# Editing a minibinder against FliJ

The target is the flagellar protein FliJ from Eubacteriales.

Target sequence: MKSYKFKMDKVLEYRENVEKVKVEDFAKITHKLRTEEEHLKDLQETLEEKKKVKQEDLYGMKMGFLYREKLKAEVDRQVSKVKEISVKAEAAQHVLIEARKDRKIMEMLKEKDREKYRLDLLNTEQKELDDLSVMRFIK

Starting binder: LLRILREQLRILEQMKRDLERKMRRARRGGGESRRRRKDDEELLKILERQIKKNRKEIRRAERRMR

Predicted structure:
């Protein structure tokens, strides 16, 4: 049985490898995003817990206020960090989608080329049979 | 890398020329199937986009190898 060989198999392999790298990149940034979101949640919960603490004296009330203001500043910085990473994650997702499309297009082109090969093979076999028929008439 | 991309471009351009020849032959033969003609036109657009993208990739790769 004769095997079909797609001339762009090396290109398909390249596109598969590019897609794999982009999957890994997206997974890494998504994991980092999740980690930073968890840190934000922890900061927000700590801030809410400190809001419930009741202080009986003036010194305690001042120190509590200053600590809560420090936590608010940390929350604001963490919100900005999460937003920045989220934008990078969306960009990484878009790049992955484009790499996947490129690989799928190469697979579709391979299928079209395989079909053409099959049809060309069948046509060649039919011509050989026709030629044999003509040779018998000449006798 | 650059050798692979140049090979891809050569093959894509050959596939485009073969498709264009097929489409011209189909028109002279009376245009049998509207669906097949539409499929061929879509494939031609895909090849043109890939050729254009491939040329950009080659240009970028050439700059890196200075």
């Amino acid at each position: 049985m004769k095997s079909y060989k797609f001339k762009m198999d090396k290109v398909l392999e390249y596109r598969e490898n590019v897609e794999k790298v982009k999957v890994e990149d997206f997974a890494k940034i998504t994991h980092k995003l999740r980690t930073e979101e968890e840190h934000l949640k922890d900061l927000q919960e700590t801030l809410e817990e400190k809001k419930k603490v009741k202080q009986e004296d003036l010194y305690g009330m001042k120190m509590g206020f200053l600590y809560r203001e420090k936590l608010k500043a940390e929350v604001d910085r963490q919100v900005s960090k999460v937003k920045e990473i989220s934008v990078k994650a969306e960009a990484a997702q878009h790049v992955l989608i484009e790499a996947r499309k490129d690989r799928k297009i190469m697979e579709m082109l391979k299928e079209k080329d395989r079909e053409k090969y099959r049809l060309d093979l069948l046509n060649t076999e039919q011509k050989e049979l026709d030629d044999l028929s003509v040779m018998r008439f000449i006798k | 890398l650059l050798r692979i991309l140049r090979e891809q471009l050569r093959i894509l351009e050959q596939m485009k020329r073969d498709l264009e020849r097929k489409m011209r032959r189909a028109r002279r033969g009376g245009g049998e199937s509207r669906r097949r003609r539409k499929d061929d036109e879509e494939l031609l657009k895909i090849l043109e986009r890939q050729i254009k993208k491939n040329r950009k990739e080659i240009r970028r790769a050439e700059r890196r190898m200075r």

All structures and outcomes here come from a predictive model, and real binding may differ.

## Q to F at position 8, E to D at position 57

What happens with an aromatic ring in the binder's first helix and a shorter acid in its second? The design is predicted to bind more weakly than the start, and the model cannot place it reliably. Binder Q8 had touched target V11 and hydrogen-bonded to target R15, which also formed a salt bridge with binder E57. Both links to R15 may suffer, but neither edit can be blamed alone.

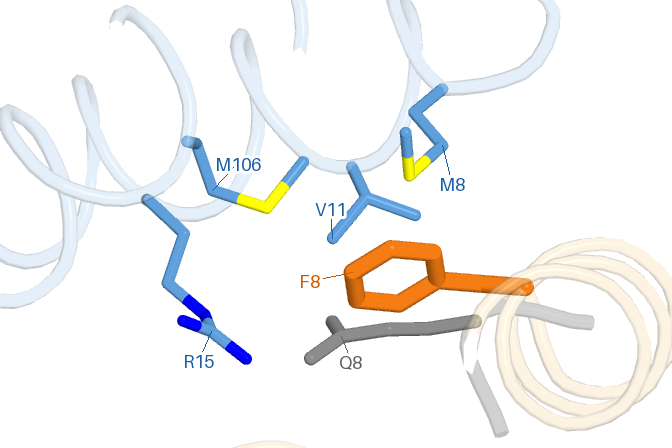
Q to F at position 8 near target M8, V11, R15 and M106, with the old side chain gray, the new one orange and target residues blue. The close-ups each come from a single predicted structure, whose polar contacts are dashed; the text goes by what most predictions agree on, which may be fewer bonds.

## M to Y at position 15, L to M at position 43

How does changing a hydrophobic residue on each helix fare? Predicted affinity increases greatly, making this the current lead. Binder Y15 still rests against target L109, and binder M43 against target M108. Elsewhere, binder Q50 gains a hydrogen bond to target D102. The new side chains may fit better, but their unchanged partners do little to explain so large a gain.

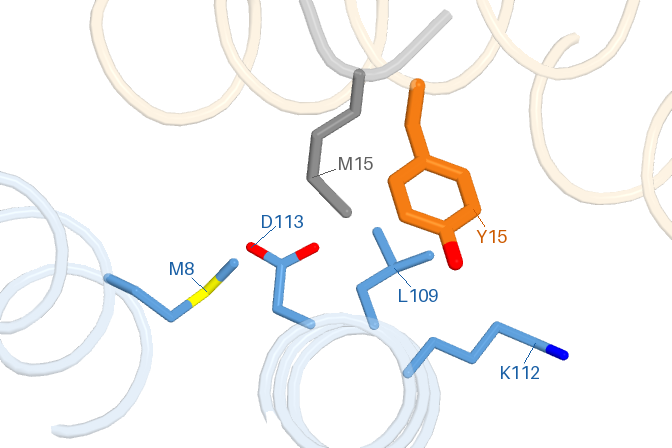
M to Y at position 15, beside target M8, L109, K112 and D113.

## L to A at position 12, Q to F at position 50, K to H at position 53

What if the first helix loses bulk while the second gains rings? Predicted binding is essentially unchanged, so the current lead stays. The binder shifts, and its position 12 remains marginal. Binder F50 trades a hydrogen bond to target D102 for contact with target M8, V11 and M106. Binder H53 hydrogen-bonds to D102 but lacks the lysine's salt bridges to target E98 and D102. Hydrophobic gains may offset polar losses.

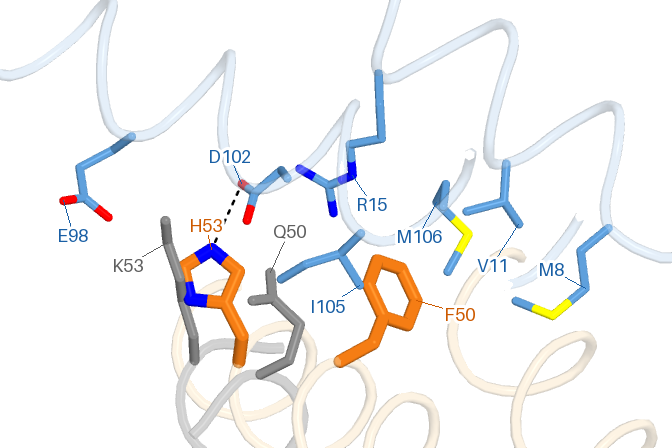
Q to F at position 50 and K to H at position 53, with target M8, V11, R15, E98, D102, I105 and M106.

## Q to V at position 8

How does a small, branched side chain do in the first helix? The design is predicted to bind more tightly and becomes the current lead. Binder V8 gives up the hydrogen bond to target R15 and lies against target V11 and Y14. The binder shifts, bringing its I11 to target V11, its Y15 to target M8 and its R36 to target D120. A compact nonpolar residue probably lets the helix settle better on this hydrophobic patch.

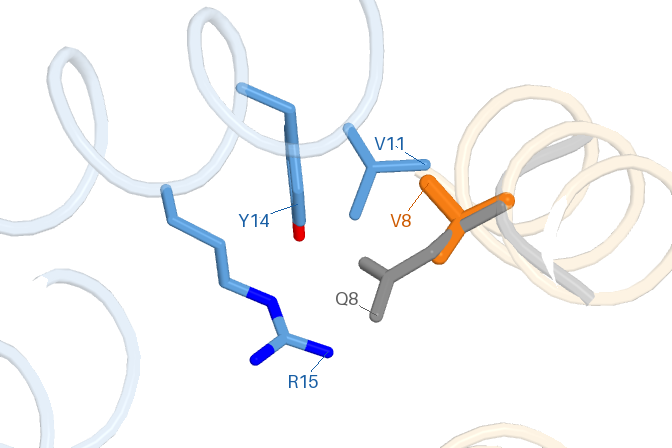
Q to V at position 8, with the old binder overlaid on the new pose, near target V11, Y14 and R15.

## L to I at position 1

Does branching matter at the binder's tip? Predicted affinity holds about level, and the edit is dropped. Either residue only grazes target Y14, so there is probably little to gain or lose.

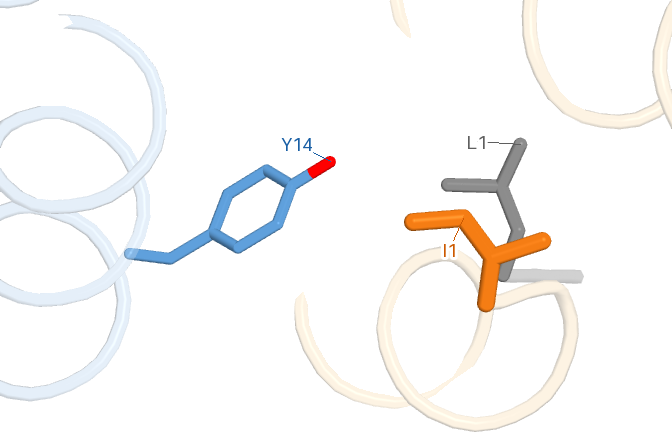
L to I at position 1, beside target Y14.

## V to F at position 8, R to E at position 35, Q to M at position 50

What comes of a larger ring, a reversed charge and a nonpolar swap together? The design scores far below the current lead, with no dependable placement. Binder V8 had nestled against target V11 and Y14, binder Q50 had hydrogen-bonded to target R15, and binder R35 had no lasting partner. Crowding or a lost hydrogen bond could contribute, but the cause is unresolved.

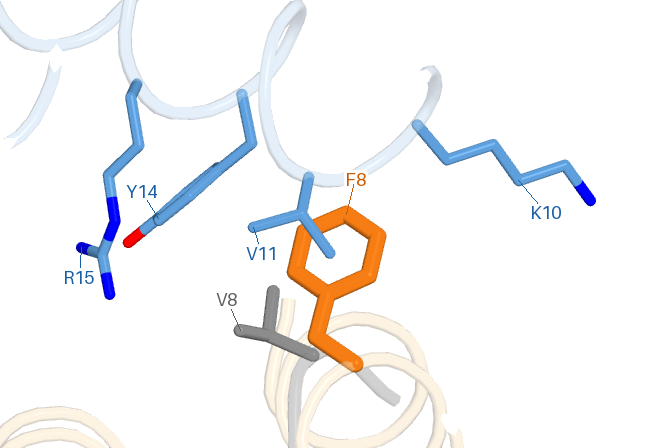
V to F at position 8, near target K10, V11, Y14 and R15.

## L to I at position 47

What does this isomer swap do in the second helix? Predicted binding stays much the same, and leucine is kept. Binder L47 touches target M8, whereas I47 only brushes target L109. A new contact between binder L12 and target V11, and a salt bridge from binder E57 to target R15, may compensate.

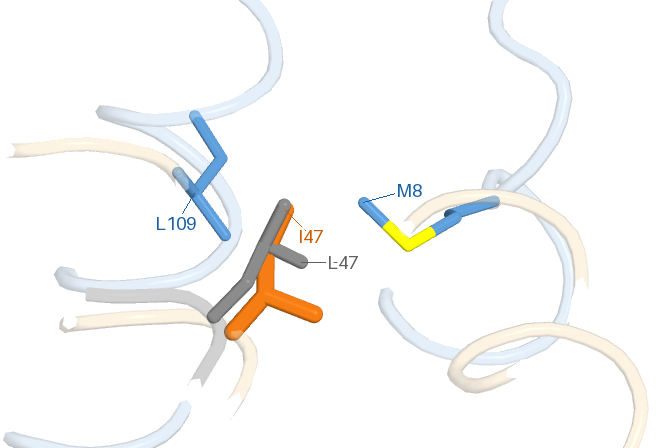
L to I at position 47, with target M8 and L109.

## R to Y at position 49

What if a second-helix arginine becomes aromatic? The design scores about level with the current lead, which stands. Neither side chain engages the target consistently, and small contact changes elsewhere bring no net benefit.

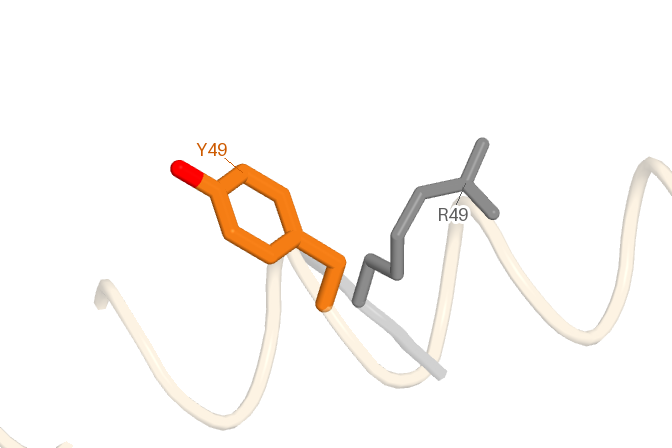
R to Y at position 49, with no target residue close enough to draw.

## Y to W at position 15, E to D at position 42, L to V at position 47

How does a bigger ring combine with two shorter side chains? Predicted affinity decreases sharply, and the edits are discarded. Binder W15 touches target M8 and L109 but lacks the tyrosine's hydrogen bond to target D113. Binder D42 loses the salt bridge to target K112, and binder V47 no longer reaches target M8. Each edit removes an interaction, so all may share the cost.

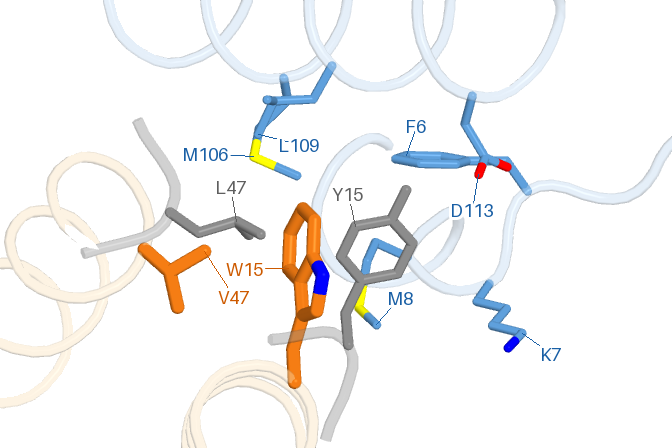
Y to W at position 15 and L to V at position 47, with target F6, K7, M8, M106, L109 and D113.

## R to Q at position 36, I to M at position 46, R to Y at position 49

What follows from these changes along the second helix? Predicted binding is improved, and all are carried into the current lead. Binder Q36 gives up a salt bridge to target D120. Binder M46 extends beyond target M108 and L109 to reach I105 and K112. Binder Y49 now lies against target K101, D102 and I105 and hydrogen-bonds to D102. Since that tyrosine made little difference alone, the gain probably depends on one or both accompanying edits.

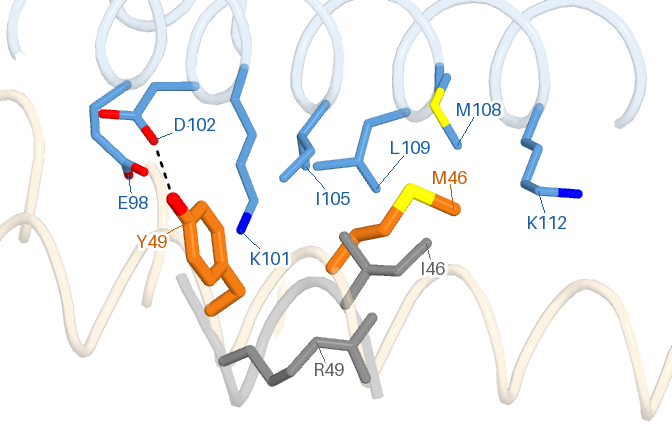
I to M at position 46 and R to Y at position 49, with target E98, K101, D102, I105, M108, L109 and K112.

## K to W at position 22, K to Y at position 53, E to W at position 57

What happens when aromatics replace charges on both helices? The combination is computed to be strongly unfavorable and is set aside. Binder W22 meets target K116, and binder Y53 touches target R15 and hydrogen-bonds to D102. However, binder K53's salt bridges to target E98 and D102 vanish, as does binder E57's to target R15. Rings seem a poor substitute for complementary charges here.

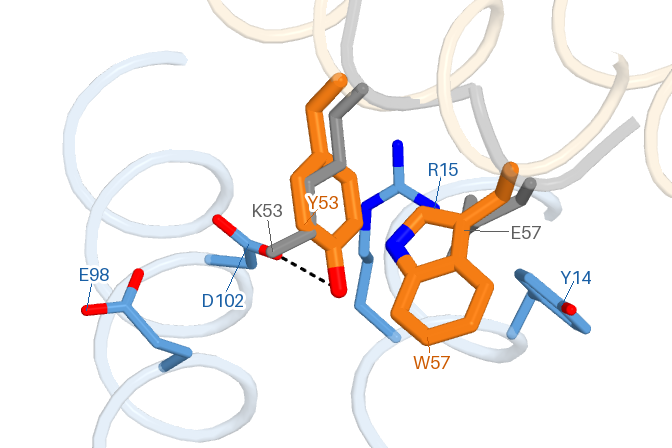
K to Y at position 53 and E to W at position 57, with target Y14, R15, E98 and D102.

## Y to L at position 15, K to M at position 53

How do purely nonpolar replacements fare, one on each helix? The design scores far below the current lead, and its position on the target becomes uncertain. Leucine cannot supply binder Y15's hydrogen bond to target D113, nor methionine binder K53's salt bridges to target E98 and D102. Either loss might matter.

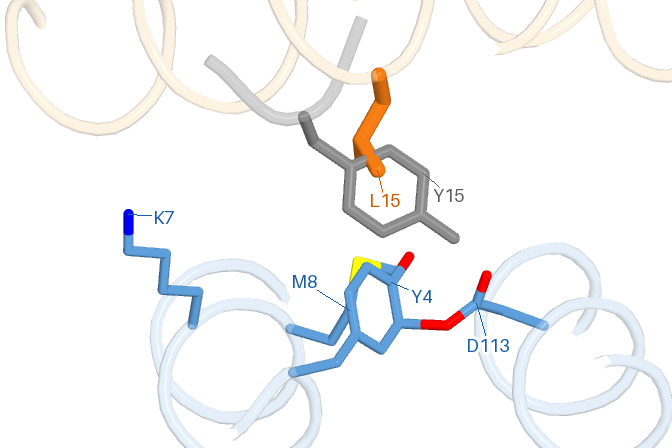
Y to L at position 15, near target Y4, K7, M8 and D113.

## D to V at position 39

Does the second helix need this acid? Predicted affinity hardly moves, and aspartate stays. Binder V39 replaces a salt bridge to target K112 with nonpolar contact to the same residue. Lysine offers both a charged tip and a hydrocarbon stem, which may explain the even trade.

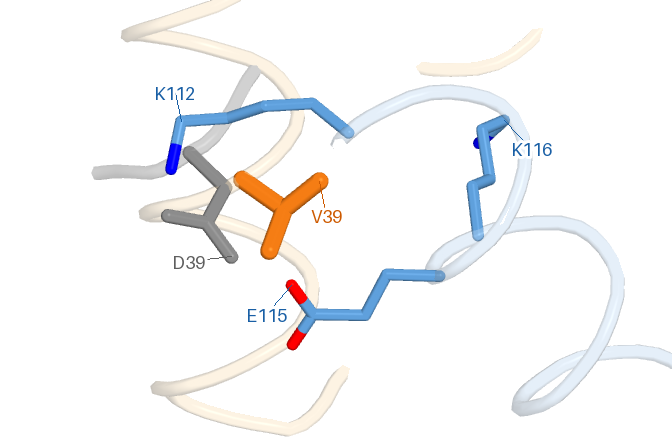
D to V at position 39, with target K112, E115 and K116.

## L to I at position 47, with methionine at 46

Does this swap behave differently beside a changed neighbor? Predicted binding is again about unchanged, so leucine remains. Binder I47 keeps contact with target L109 but loses M8, suggesting some tolerance for side-chain shape.

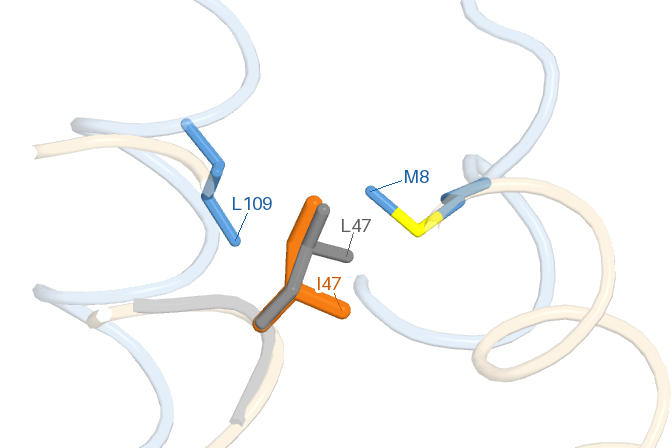
L to I at position 47, beside target M8 and L109.

## V to F at position 8, G to S at position 31, Q to M at position 50

What do these helix edits do alongside a loop change? The design scores roughly level with the current lead and is not adopted. Binder F8 touches target K10, V11 and Y14, while binder I11 loses K10 and V11. Binder M50 exchanges hydrogen bonds to target R15 and the D102 backbone for close packing there, and binder S31 stays unengaged. F8 and M50 were both in an earlier design that scored far lower, so their effect seems to depend on context.

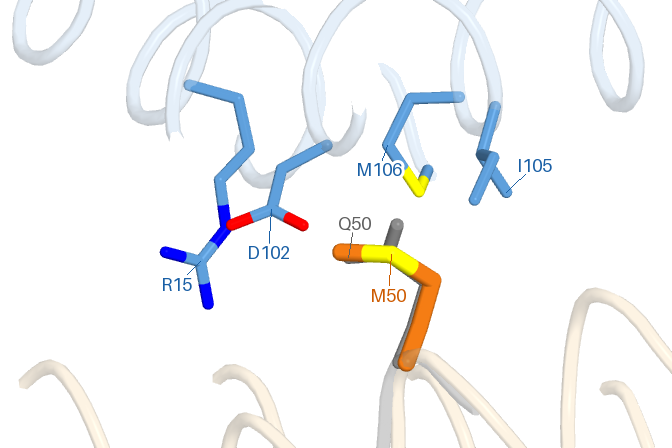
Q to M at position 50, with target R15, D102, I105 and M106.

## L to F at position 12, K to R at position 53

What if both helices gain bulk while keeping their charge? The design is predicted to bind much more weakly and is dropped. Binder F12 adds target M106 to its contact with V11, but binder V8 loses target Y14 and binder I11 loses target M8. Binder R53 pairs with target D102 but no longer E98. The ring may displace its neighbors, or arginine may fit the acids less well.

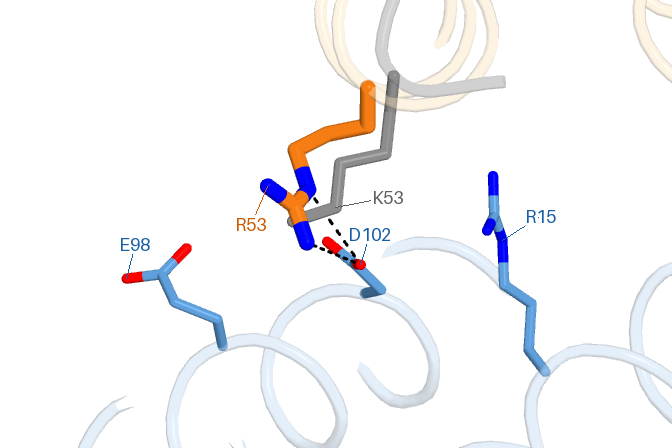
K to R at position 53, near target R15, E98 and D102.

## K to E at position 16, R to E at position 35

Does reversing a charge on each helix matter? Predicted affinity is little changed, and the current lead stays. Neither binder position holds a lasting target contact before or after, which probably explains the tolerance.

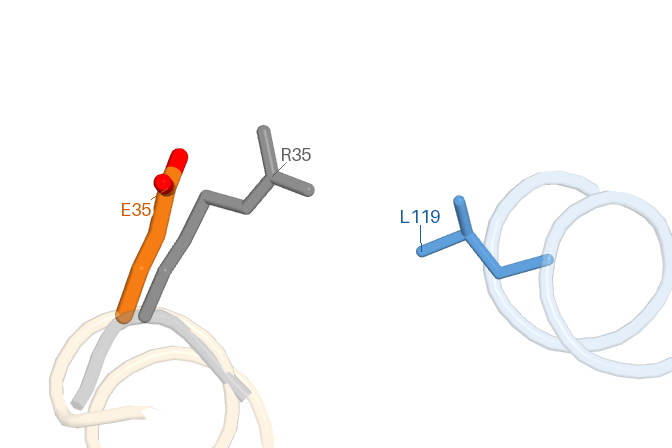
R to E at position 35, near target L119.

## L to I at position 5

What does different branching do early in the first helix? The edit is computed to be about neutral and is not kept. Both residues rest against target Y14, whose ring apparently accepts either shape.

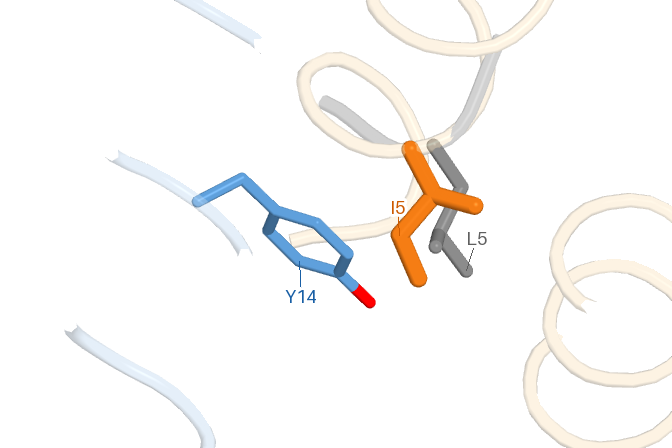
L to I at position 5, beside target Y14.

## What the predictions favor against FliJ

The best design overall carries V8, Y15, Q36, M43, M46 and Y49. It scores far above the start, with a confidently modelled interface.

Final binder: LLRILREVLRILEQYKRDLERKMRRARRGGGESRRQRKDDEEMLKMLEYQIKKNRKEIRRAERRMR

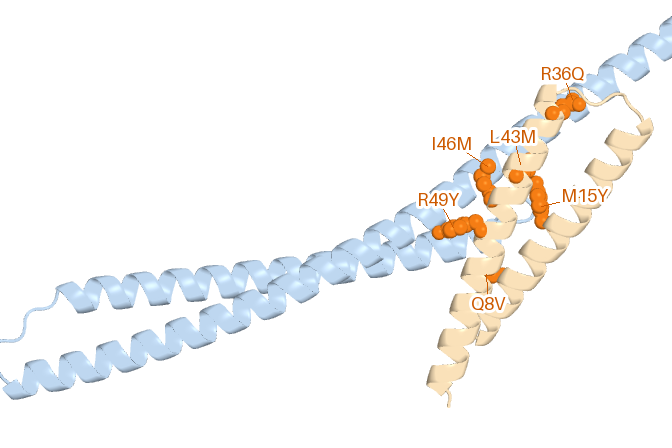
The final complex, with the target pale blue, the binder pale orange and side chains that differ from the start as orange spheres.

The predictions favor a hydrophobic center. On the first helix, binder I4, L5, V8, I11 and L12 cover target M8, V11 and Y14, and valine at position 8 is the only edit computed to help by itself. On the second, flexible methionines at binder positions 43 and 46, together with L47, cover target I105, M108 and L109.

Around that center, they favor matched polar partners. Binder Y15 and Y49 combine ring contact with hydrogen bonds to target D113 and D102, and binder Q50 hydrogen-bonds to target R15, though methionine can be tolerated there. Binder K53 pairs with target E98 and D102, while binder acids at 7, 40, 42 and 57 meet target K10, K116, K112 and R15, respectively.

The changes to be wary of are replacing binder Y15 or K53, shortening or removing the acids at 42 and 57, shrinking L47 to valine, and adding rings at 8 or 12. These warnings come from combined edits, and F8 and H53 each appear in a design that holds level. Binder positions 1, 16, 31, 35 and 39 look tolerant of the changes tried, but offer no predicted gain.